The target, a HEAT repeat domain-containing protein from the Terrabacteria group: MYEKVDEVLSENSSDNYFFDDEFLYVRELLSGFTENDWKDLTHNLKNKEDKYKIRLAYCIDEETGMNGFNVLLELLHENDEVVEYALDSLRSFDGEPYKNLIISDMSIIGKAENLLKNASLPVKRILEAFLQQNK

The starting design, a 94-residue minibinder: GDKEKEKVLERLEEIKNSEDEKVLAEVGAVLEKLVEVVPEEEAEEFLKLVKEVFKKHKKFYEKKKLQITKKLYNAAAPEKQPLVKLLIKTIIGA

The two are predicted to dock like this:
């Protein structure tokens, strides 16, 4: 499963094609990920392009469980645009244990507050929603 | 013109009434056309329908709000920014 996800995320497909269509296929593949698939994904992630990381973050939601949550947390160490999408996806992790993990981790909250300082209007609105949800 | 504005309303209604996720995913392109053809002073009817679409399909759209609104914001000409800001408020607030 990892190899198929890696192939799709590595493609030079248009943003319209990916965000309107291909992301659904990636979500389906992620739903079948084994622990080895998650290990392979995280082992290779740091060397991927920002475009890859943004697309990965976009596809991860709470249905991926703790494995998806930890991938999003790792992506918070990346460039700001990657972080914006990772924080946006963390909004779907609004139940326990995730809510407590987010609220209690000042590195997560602090990252969102720092990005908010210079955010464009759409990013600002999303970061405000993230922070409000996690009070 | 008016024919293009009518097409935008028709497409938004079609998307609202669909359960097909591929149809729902087309909303971004329809919003770009909306920004292109609808003047701000005529926008209220369109914004109301956009709100209905995003409310109707809230679970699908919640994850897409950032990508859609960033794309609109970054692509719009300066004279279209007032309408885009109204759209962003409508979409994220839905």
């Amino acid at each position: 499963m990892y190899e198929k996800v890696d192939e799709v995320l590595s493609e030079n497909s248009s943003d319209n094609y990916f965000f309107d269509d291909e992301f659904l296929y990636v979500r389906e593949l992620l739903s079948g990920f084994t622990e080895n698939d998650w290990k392979d994904l995280t082992h290779n992630l740091k060397n991927k392009e920002d475009k890859y990381k943004i697309r990965l973050a976009y596809c991860i939601d709470e249905e991926t469980g703790m494995n998806g949550f930890n991938v999003l947390l790792e992506l918070l160490h990346e460039n700001d645009e990657v972080v914006e999408y990772a924080l946006d996806s963390l909004r779907s992790f609004d139940g326990e244990p995730y809510k407590n993990l987010i609220i209690s981790d000042m590195s997560i909250i602090g990252k969102a507050e720092n990005l908010l300082k210079n955010a464009s209007l759409p990013v600002k609105r999303i970061l405000e929603a993230f922070l409000q949800q996690n009070k | 013109g008016d024919k293009e504005k009518e097409k935008v309303l028709e497409r938004l209604e079609e998307i609202k009434n669909s359960e097909d996720e591929k149809v729902l995913a087309e909303v971004g392109a329809v919003l770009e056309k909306l920004v292109e053809v609808v003047p701000e002073e005529e926008a209220e009817e369109f914004l109301k329908l956009v709100k209905e679409v995003f409310k109707k399909h809230k679970k699908f759209y919640e994850k897409k709000k950032l990508q859609i609104t960033k794309k609109l914001y970054n692509a719009a000409a300066p004279e279209k920014q007032p309408l885009v800001k109204l759209l962003i408020k409508t979409i994220i607030g839905a």

The site on the target is mostly helical. Phe19, Phe23, Leu24, Tyr58 and Tyr85 offer a largely aromatic surface, while Leu121, Pro122, Val123 and Ile126 form an aliphatic patch. Among them lie acidic Asp20, Glu81, Glu84 and Asp88, basic Arg27, Arg91 and Arg125, and a loop containing Ile60 and Asp61.

All structures here are computed, and each effect reflects how a predicted interface is rated, with nothing measured. Edits are always to the binder, and each variant is built on and compared with the current lead, initially the starting design.

Does Tyr73→Leu compromise recognition of the target?

Result: Yes, predicted recognition is compromised. Tyr73, in binder helix 5, lies against the target's Ser120, Leu121 and Pro122, whereas leucine reaches only Pro122. Binder Leu66 and Thr69 also settle against that proline, but binder Ile92 loses target Ile126. The ring's broader coverage probably matters here.

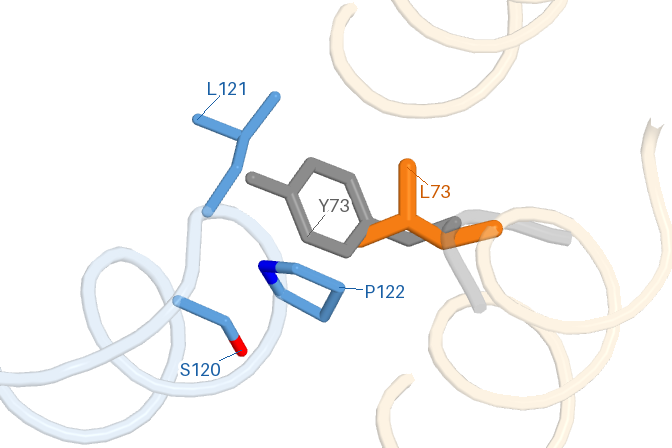
Tyr73→Leu, with the old side chain in gray, the new one in orange, and target Ser120, Leu121 and Pro122 in blue. These views use one predicted model apiece and draw its polar contacts as dashes; the discussion ignores those that don't recur across predictions.

True or false: compared with the current lead, Lys64→Glu + Leu66→Phe changes binding very little?

Result: False; modelled binding deteriorates. In the binder's loop, Glu64 keeps lysine's hydrogen bond to target Tyr58 and gains a salt bridge with Arg27, but gives up the bond to the Phe19 backbone. In helix 5, Phe66 retains leucine's target neighbors and adds Pro122, which binder Lys70 stops touching. The larger ring may crowd this spot, though neither edit can be blamed alone.

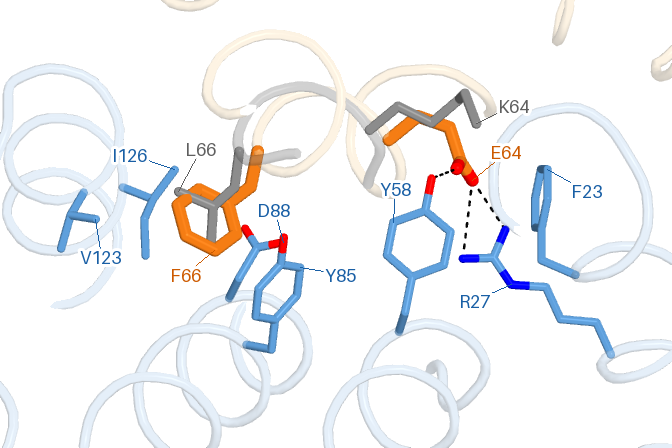
Lys64→Glu + Leu66→Phe among target Phe23, Arg27, Tyr58, Tyr85 and Val123.

Would Ala25→Glu + Glu62→Lys be a step backward for this binder?

Result: Yes, predicted binding worsens sharply. In the current lead, Ala25 of helix 2 rests on target Asp20, and Glu62 of helix 4 forms a salt bridge with target Arg91. Each edit could bring like charges together, but the variant cannot be placed reliably on the target, so its contacts are unknown.

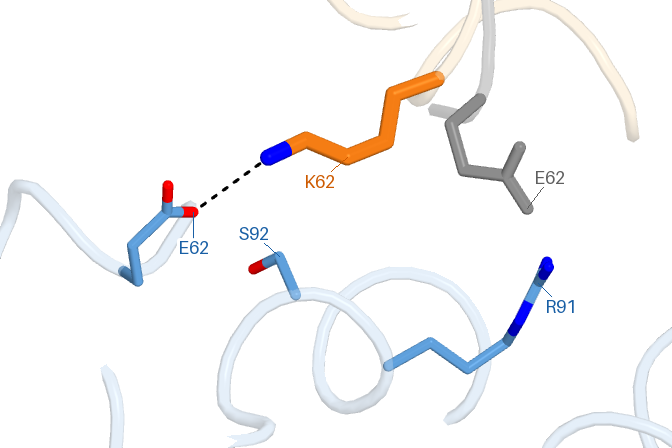
The binder's Glu62→Lys edit, with the target's own Glu62, Arg91 and Ser92.

What consequence would you predict from Lys70→Tyr + Ile88→Met for target engagement?

Result: Much weaker engagement is expected, and no trustworthy bound arrangement emerges. Lys70, in binder helix 5, pairs with target Glu81 and Glu84, while Ile88 in helix 6 sits against target Leu121 and Pro122. Tyrosine cannot replace those salt bridges, a plausible cause, although methionine may contribute too.

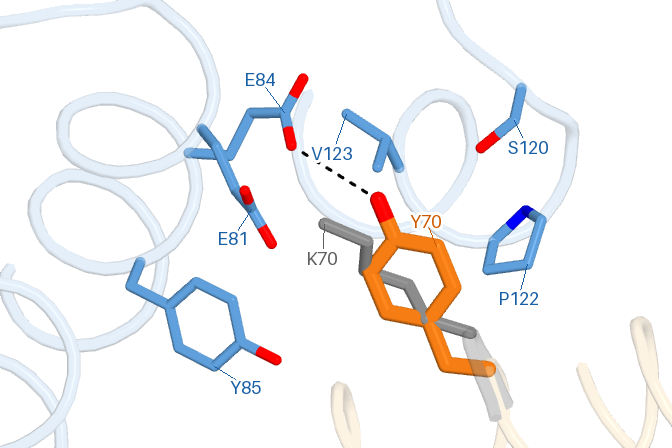
Lys70→Tyr near target Glu81, Glu84, Tyr85 and Pro122.

Does the Lys64→Trp variant still hold onto the target as well as before?

Result: No, it is predicted to hold on far less well. The binder's loop lysine donates hydrogen bonds to target Tyr58 and the Phe19 backbone. With tryptophan, the binder's placement becomes too uncertain to read contacts from; the bulky, rigid indole may simply not fit.

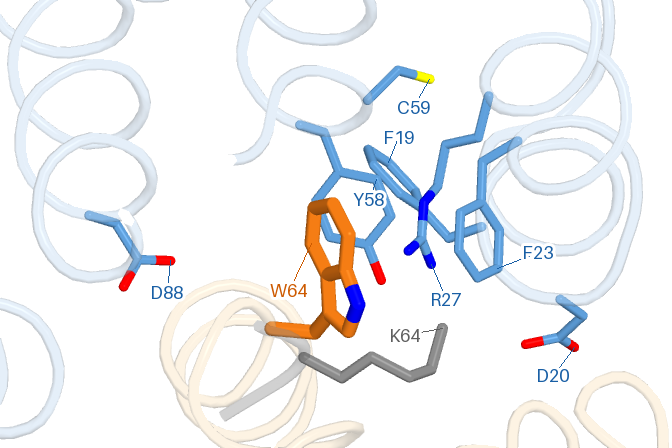
Lys64→Trp with target Phe19, Phe23, Arg27 and Tyr58.

For binding to the target, is the Lys71→Gln variant an upgrade or a downgrade?

Result: A predicted downgrade. At this position in binder helix 5, both side chains hydrogen-bond to target Asn16, so direct contacts do not explain the drop. Losing a positive charge near the target's acidic Asp20 is one possibility.

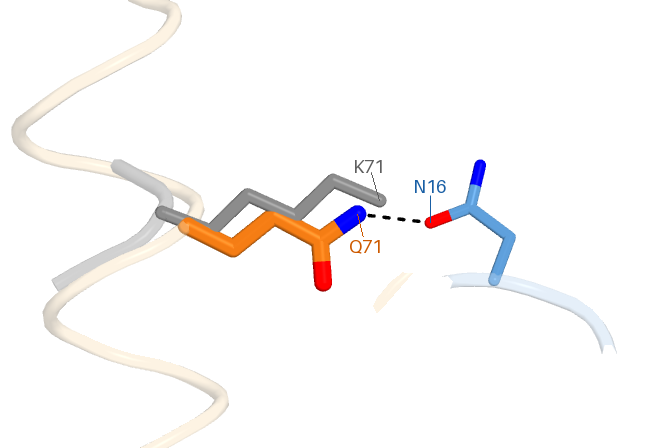
Lys71→Gln beside target Asn16.

Does Thr69→Met + Lys70→His compromise recognition of the target?

Result: Yes, computed recognition suffers. In binder helix 5, Thr69 only grazes target Pro122, whereas methionine leans on both Pro122 and Ile126. Binder His70 hydrogen-bonds to target Tyr85 but lacks lysine's salt bridges to Glu81 and Glu84. That loss may outweigh the added packing and a new bridge from binder Lys71 to target Asp20, though the edits are not tested separately.

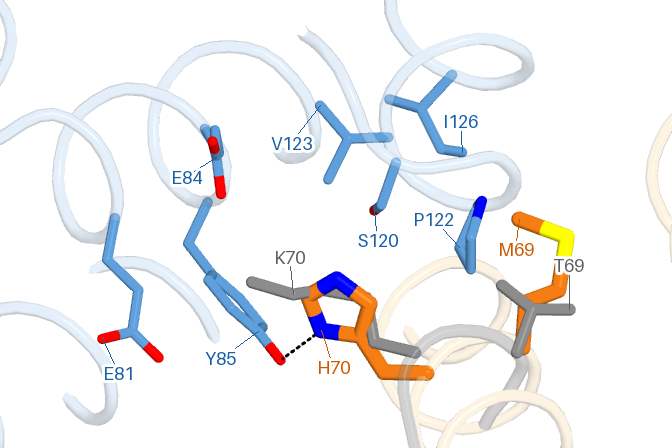
Thr69→Met + Lys70→His with target Glu81, Glu84, Tyr85, Pro122 and Ile126.

True or false: compared with the current lead, Glu62→Arg changes binding very little?

Result: True, as modelled. This helix 4 position loses its salt bridge with target Arg91 but keeps its backbone hydrogen bond to that residue. The new arginine also lies along target Arg91 and Ser92 and pairs with Asp94, apparently an even exchange.

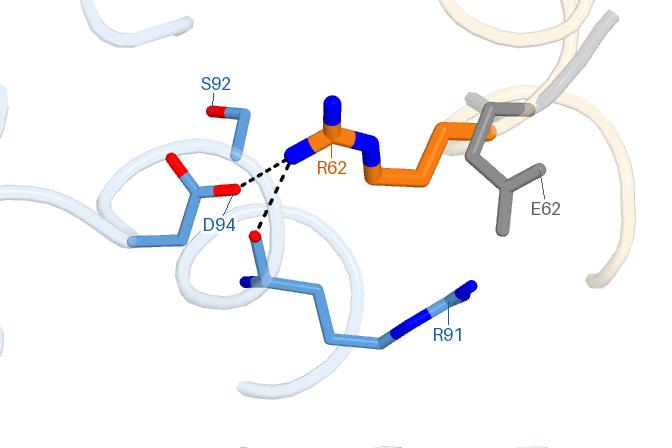
Glu62→Arg alongside target Arg91, Ser92 and Asp94.

Would Glu62→Lys alone be a step backward for this binder?

Result: No, the prediction is more like standing still. Like arginine, lysine preserves the backbone hydrogen bond to target Arg91 and finds a new salt bridge with Asp94. Either charge seems to have a partner here, which points suspicion toward Ala25→Glu in the earlier paired variant.

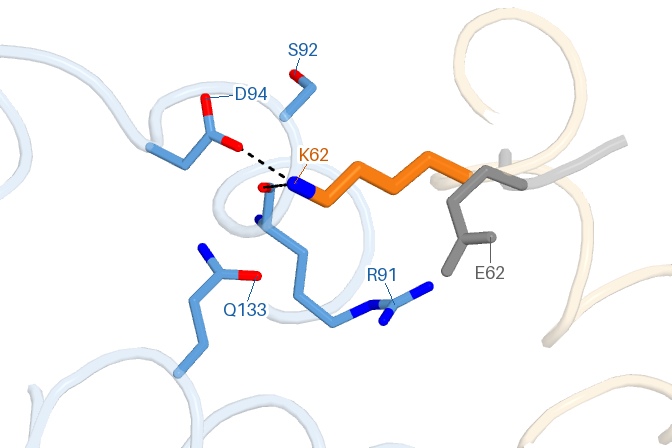
Glu62→Lys alongside target Arg91, Ser92, Asp94 and Gln133.

What would you expect Lys63→His to do to target engagement?

Result: Much stronger engagement is predicted, and this variant becomes the current lead. Lys63, in the binder's loop, hydrogen-bonds to target Ser89 and the backbones of Tyr58 and Ile60, but holds its positive charge close to Arg27. Histidine keeps the Tyr58 bond and nestles against target Asp61 and Ser89, while binder Leu66 gains a backbone hydrogen bond to target Asp88. Being mostly neutral, histidine probably relieves a repulsion that costs more than the lost bonds provide.

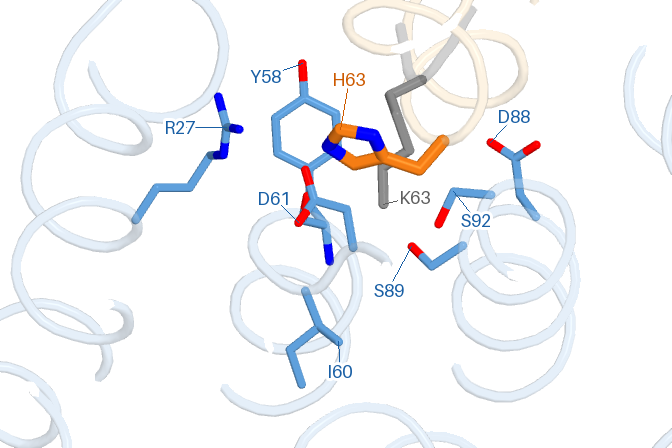
Lys63→His among target Arg27, Tyr58, Ile60, Asp61 and Ser89.

Does the Ala25→Glu variant still hold onto the target as well as before?

Result: No, its modelled hold is far weaker. In the current lead, this small helix 2 residue tucks against target Phe23. Glutamate instead presses on target Asp20 and approaches Asp21, and binder Leu66 loses its backbone bond to target Asp88. Extra bulk and negative charge beside an acidic stretch are the likely trouble.

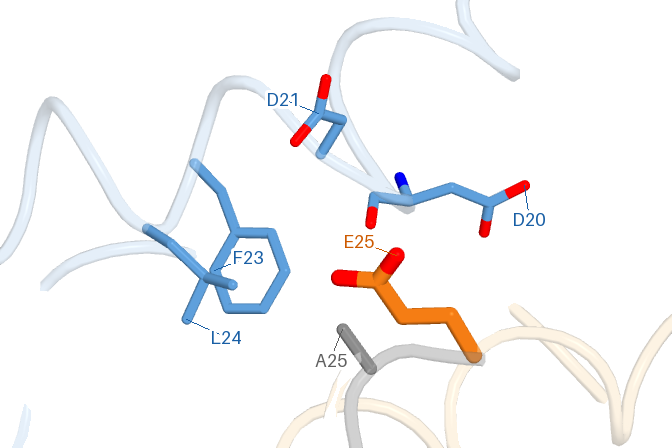
Ala25→Glu facing target Asp20, Asp21, Phe23 and Leu24.

For binding to the target, is the Lys71→Arg variant an upgrade or a downgrade?

Result: A computed upgrade, carried forward with His63 in the current lead. Lysine here contacts target Asn16 and forms a salt bridge with Asp20; arginine shows just the bridge. No added contact explains the gain, though the broad guanidinium group may meet the carboxylate at a better angle.

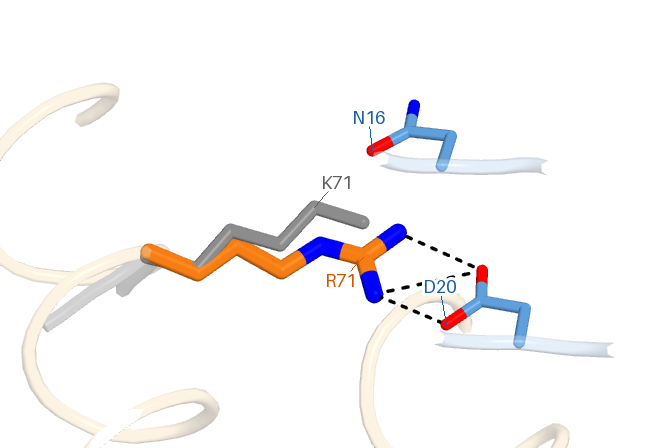
Lys71→Arg beside target Asn16 and Asp20.

Does Lys65→Phe + Leu66→Phe compromise recognition of the target?

Result: Yes, predicted recognition is severely compromised. In binder helix 5, Phe65 rests on target Arg91 and Ile126, which lysine only brushes. Phe66 adds target Pro122 but loses the backbone hydrogen bond to Asp88, and binder Glu62 loses its salt bridge with target Arg91. Both variants containing Phe66 fare worse, suggesting that leucine fits better, although neither isolates that edit.

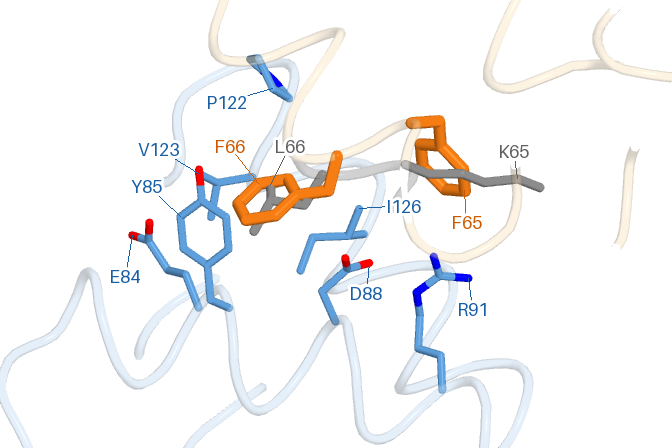
Lys65→Phe + Leu66→Phe with target Tyr85, Asp88, Arg91, Pro122 and Ile126.

True or false: compared with the current lead, Arg71→Tyr changes binding very little?

Result: False; computed binding deteriorates greatly. The salt bridge to target Asp20 disappears, and tyrosine scarcely reaches Asn16. Binder His63 also loses contact with target Asp61. Together with the glutamine variant, this suggests that binder position 71 needs a positive charge.

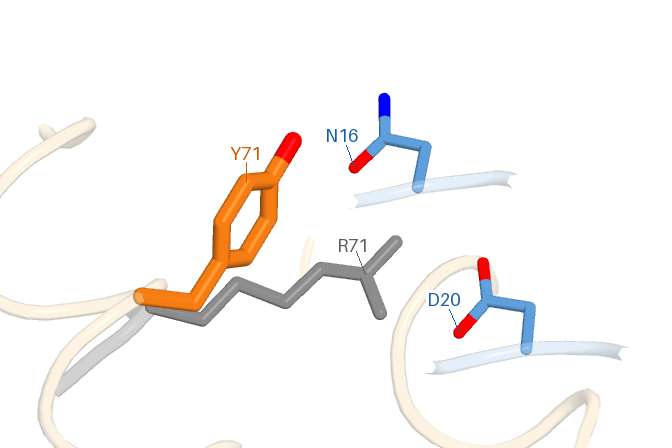
Arg71→Tyr beside target Asn16 and Asp20.

Would His63→Asn + Lys89→Asp be a step backward for this binder?

Result: No, it is a predicted step forward, and both edits join Arg71 in the current lead. In the binder's loop, Asn63 stays against target Ser89 and trades contact with Asp61 for a hydrogen bond to the Ile60 backbone. In helix 6, Lys89 has no lasting partner, whereas Asp89 forms a salt bridge with target Arg125. Both changes look chemically favorable, and the credit cannot be divided.

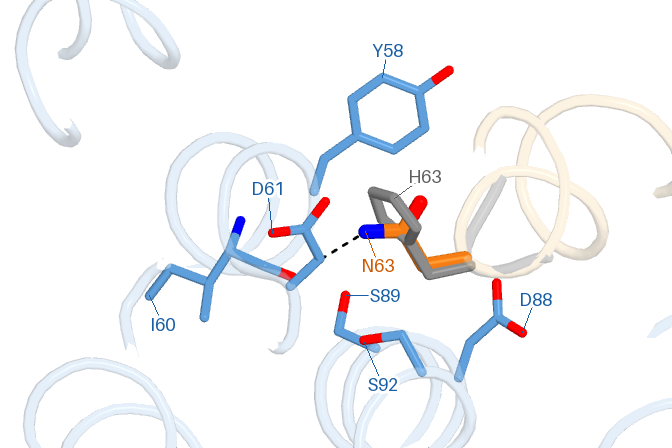
His63→Asn among target Tyr58, Ile60, Asp61 and Ser89.

What consequence would you predict from Lys64→His for target engagement?

Result: Essentially no change is expected. In the current lead, this loop lysine lies against target Phe23 and Tyr58, with its charge near Arg27. Histidine preserves the packing and removes the like-charge pairing, yet brings no clear benefit, so repulsion seems less costly here than at binder position 63. Lys64 stays.

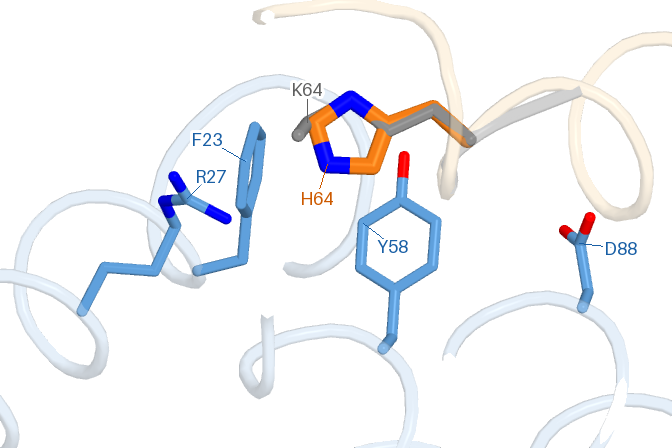
Lys64→His with target Phe23, Arg27, Tyr58 and Asp88.

Does the Glu21→Tyr variant still hold onto the target as well as before?

Result: Yes, about as well in the prediction. Glu21, in binder helix 2, touches target Leu24 and forms a salt bridge with Arg27. Tyrosine keeps only the Leu24 contact, implying that the bridge adds little or that the ring makes up for it. The edit is not kept.

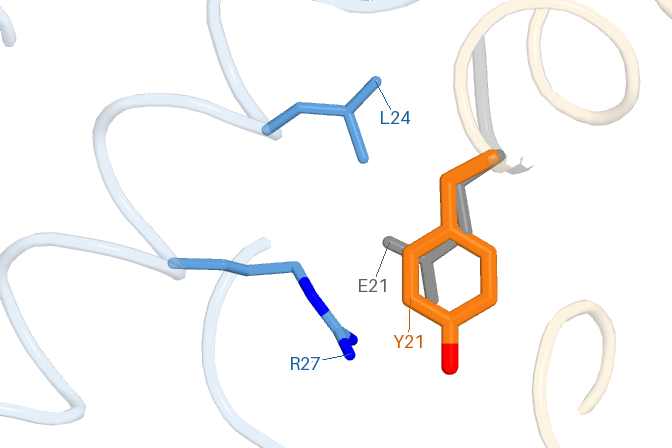
Glu21→Tyr near target Leu24 and Arg27.

For binding to the target, is the Ala29→Ser variant an upgrade or a downgrade?

Result: Neither; it is modelled as a sideways move, and the current lead stands. Alanine and serine alike only skim target Asp20 from binder helix 2, so the added hydroxyl seems to have little to engage.

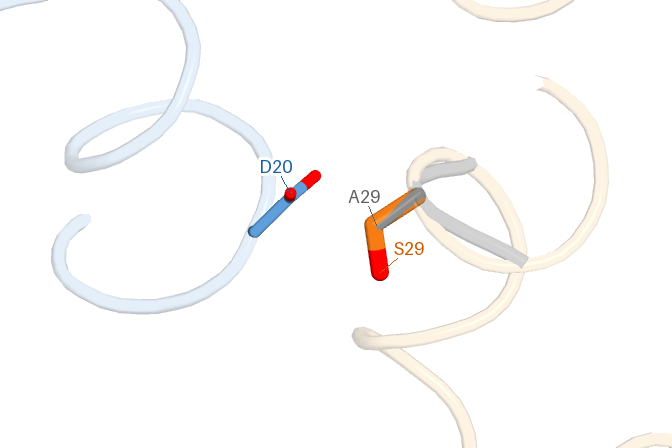
Ala29→Ser near target Asp20.

Does Glu21→Val + Lys64→Leu compromise recognition of the target?

Result: No, predicted recognition is about the same, and neither edit is kept. Binder Val21 still touches target Leu24, and binder Leu64 still lies against target Phe23 and Tyr58. Target Arg27 loses both an attractive glutamate and a repulsive lysine, while gaining a hydrogen bond with binder Asn63. These changes may cancel, or each may be small.

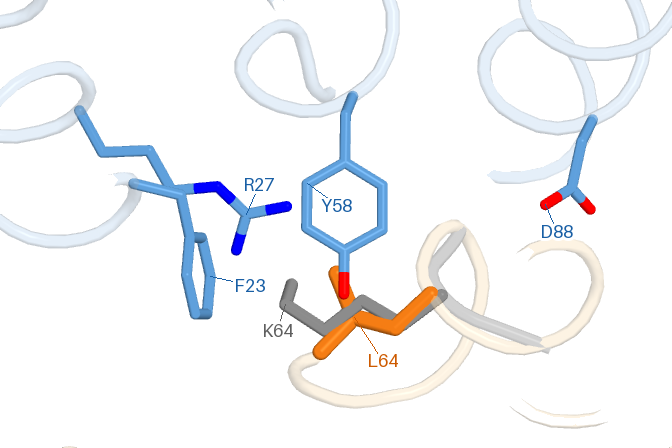
Lys64→Leu with target Phe23, Arg27, Tyr58 and Asp88.

The best design overall carries Lys63→Asn + Lys71→Arg + Lys89→Asp and ranks far above the start, with a confidently predicted interface: GDKEKEKVLERLEEIKNSEDEKVLAEVGAVLEKLVEVVPEEEAEEFLKLVKEVFKKHKKFYENKKLQITKRLYNAAAPEKQPLVKLLIDTIIGA

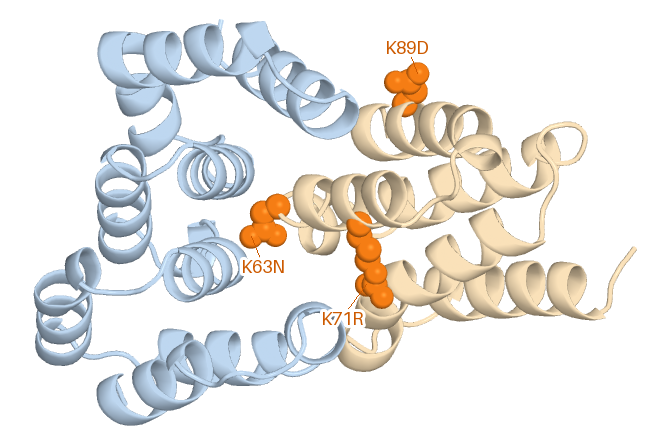
The whole final complex, with the target in pale blue, the binder in pale orange, and side chains that differ from the start as orange spheres.

What does this target want from a binder?

The predictions favor an interface centered on binder helix 5 and the loop before it. Leu66 fits among target Tyr85, Asp88, Val123 and Ile126, and Gln67, never varied, lies against target Phe19, Tyr58 and Tyr85. Positive charges appear to anchor this helix: lysine at 70 for target Glu81 and Glu84, and preferably arginine at 71 for target Asp20. Tyrosine is favored over leucine at 73, where it covers target Leu121 and Pro122 together with binder Ile88.

In the binder's loop, the predictions favor a neutral polar side chain at 63, either histidine or asparagine, the latter tested only alongside the aspartate at 89 that pairs with target Arg125. Binder position 64 accepts lysine, histidine or leucine against target Phe23 and Tyr58, position 62 takes either charge, and positions 21 and 29 tolerate the replacements tried. Position 25 seems best kept small and uncharged.

The predictions argue against lysine at binder position 63 beside target Arg27, glutamate at 25 beside target Asp20 and Asp21, tryptophan at 64, and loss of the charge at 71. On the weaker evidence of paired edits, they also discourage phenylalanine at 66 and replacing the lysine at 70.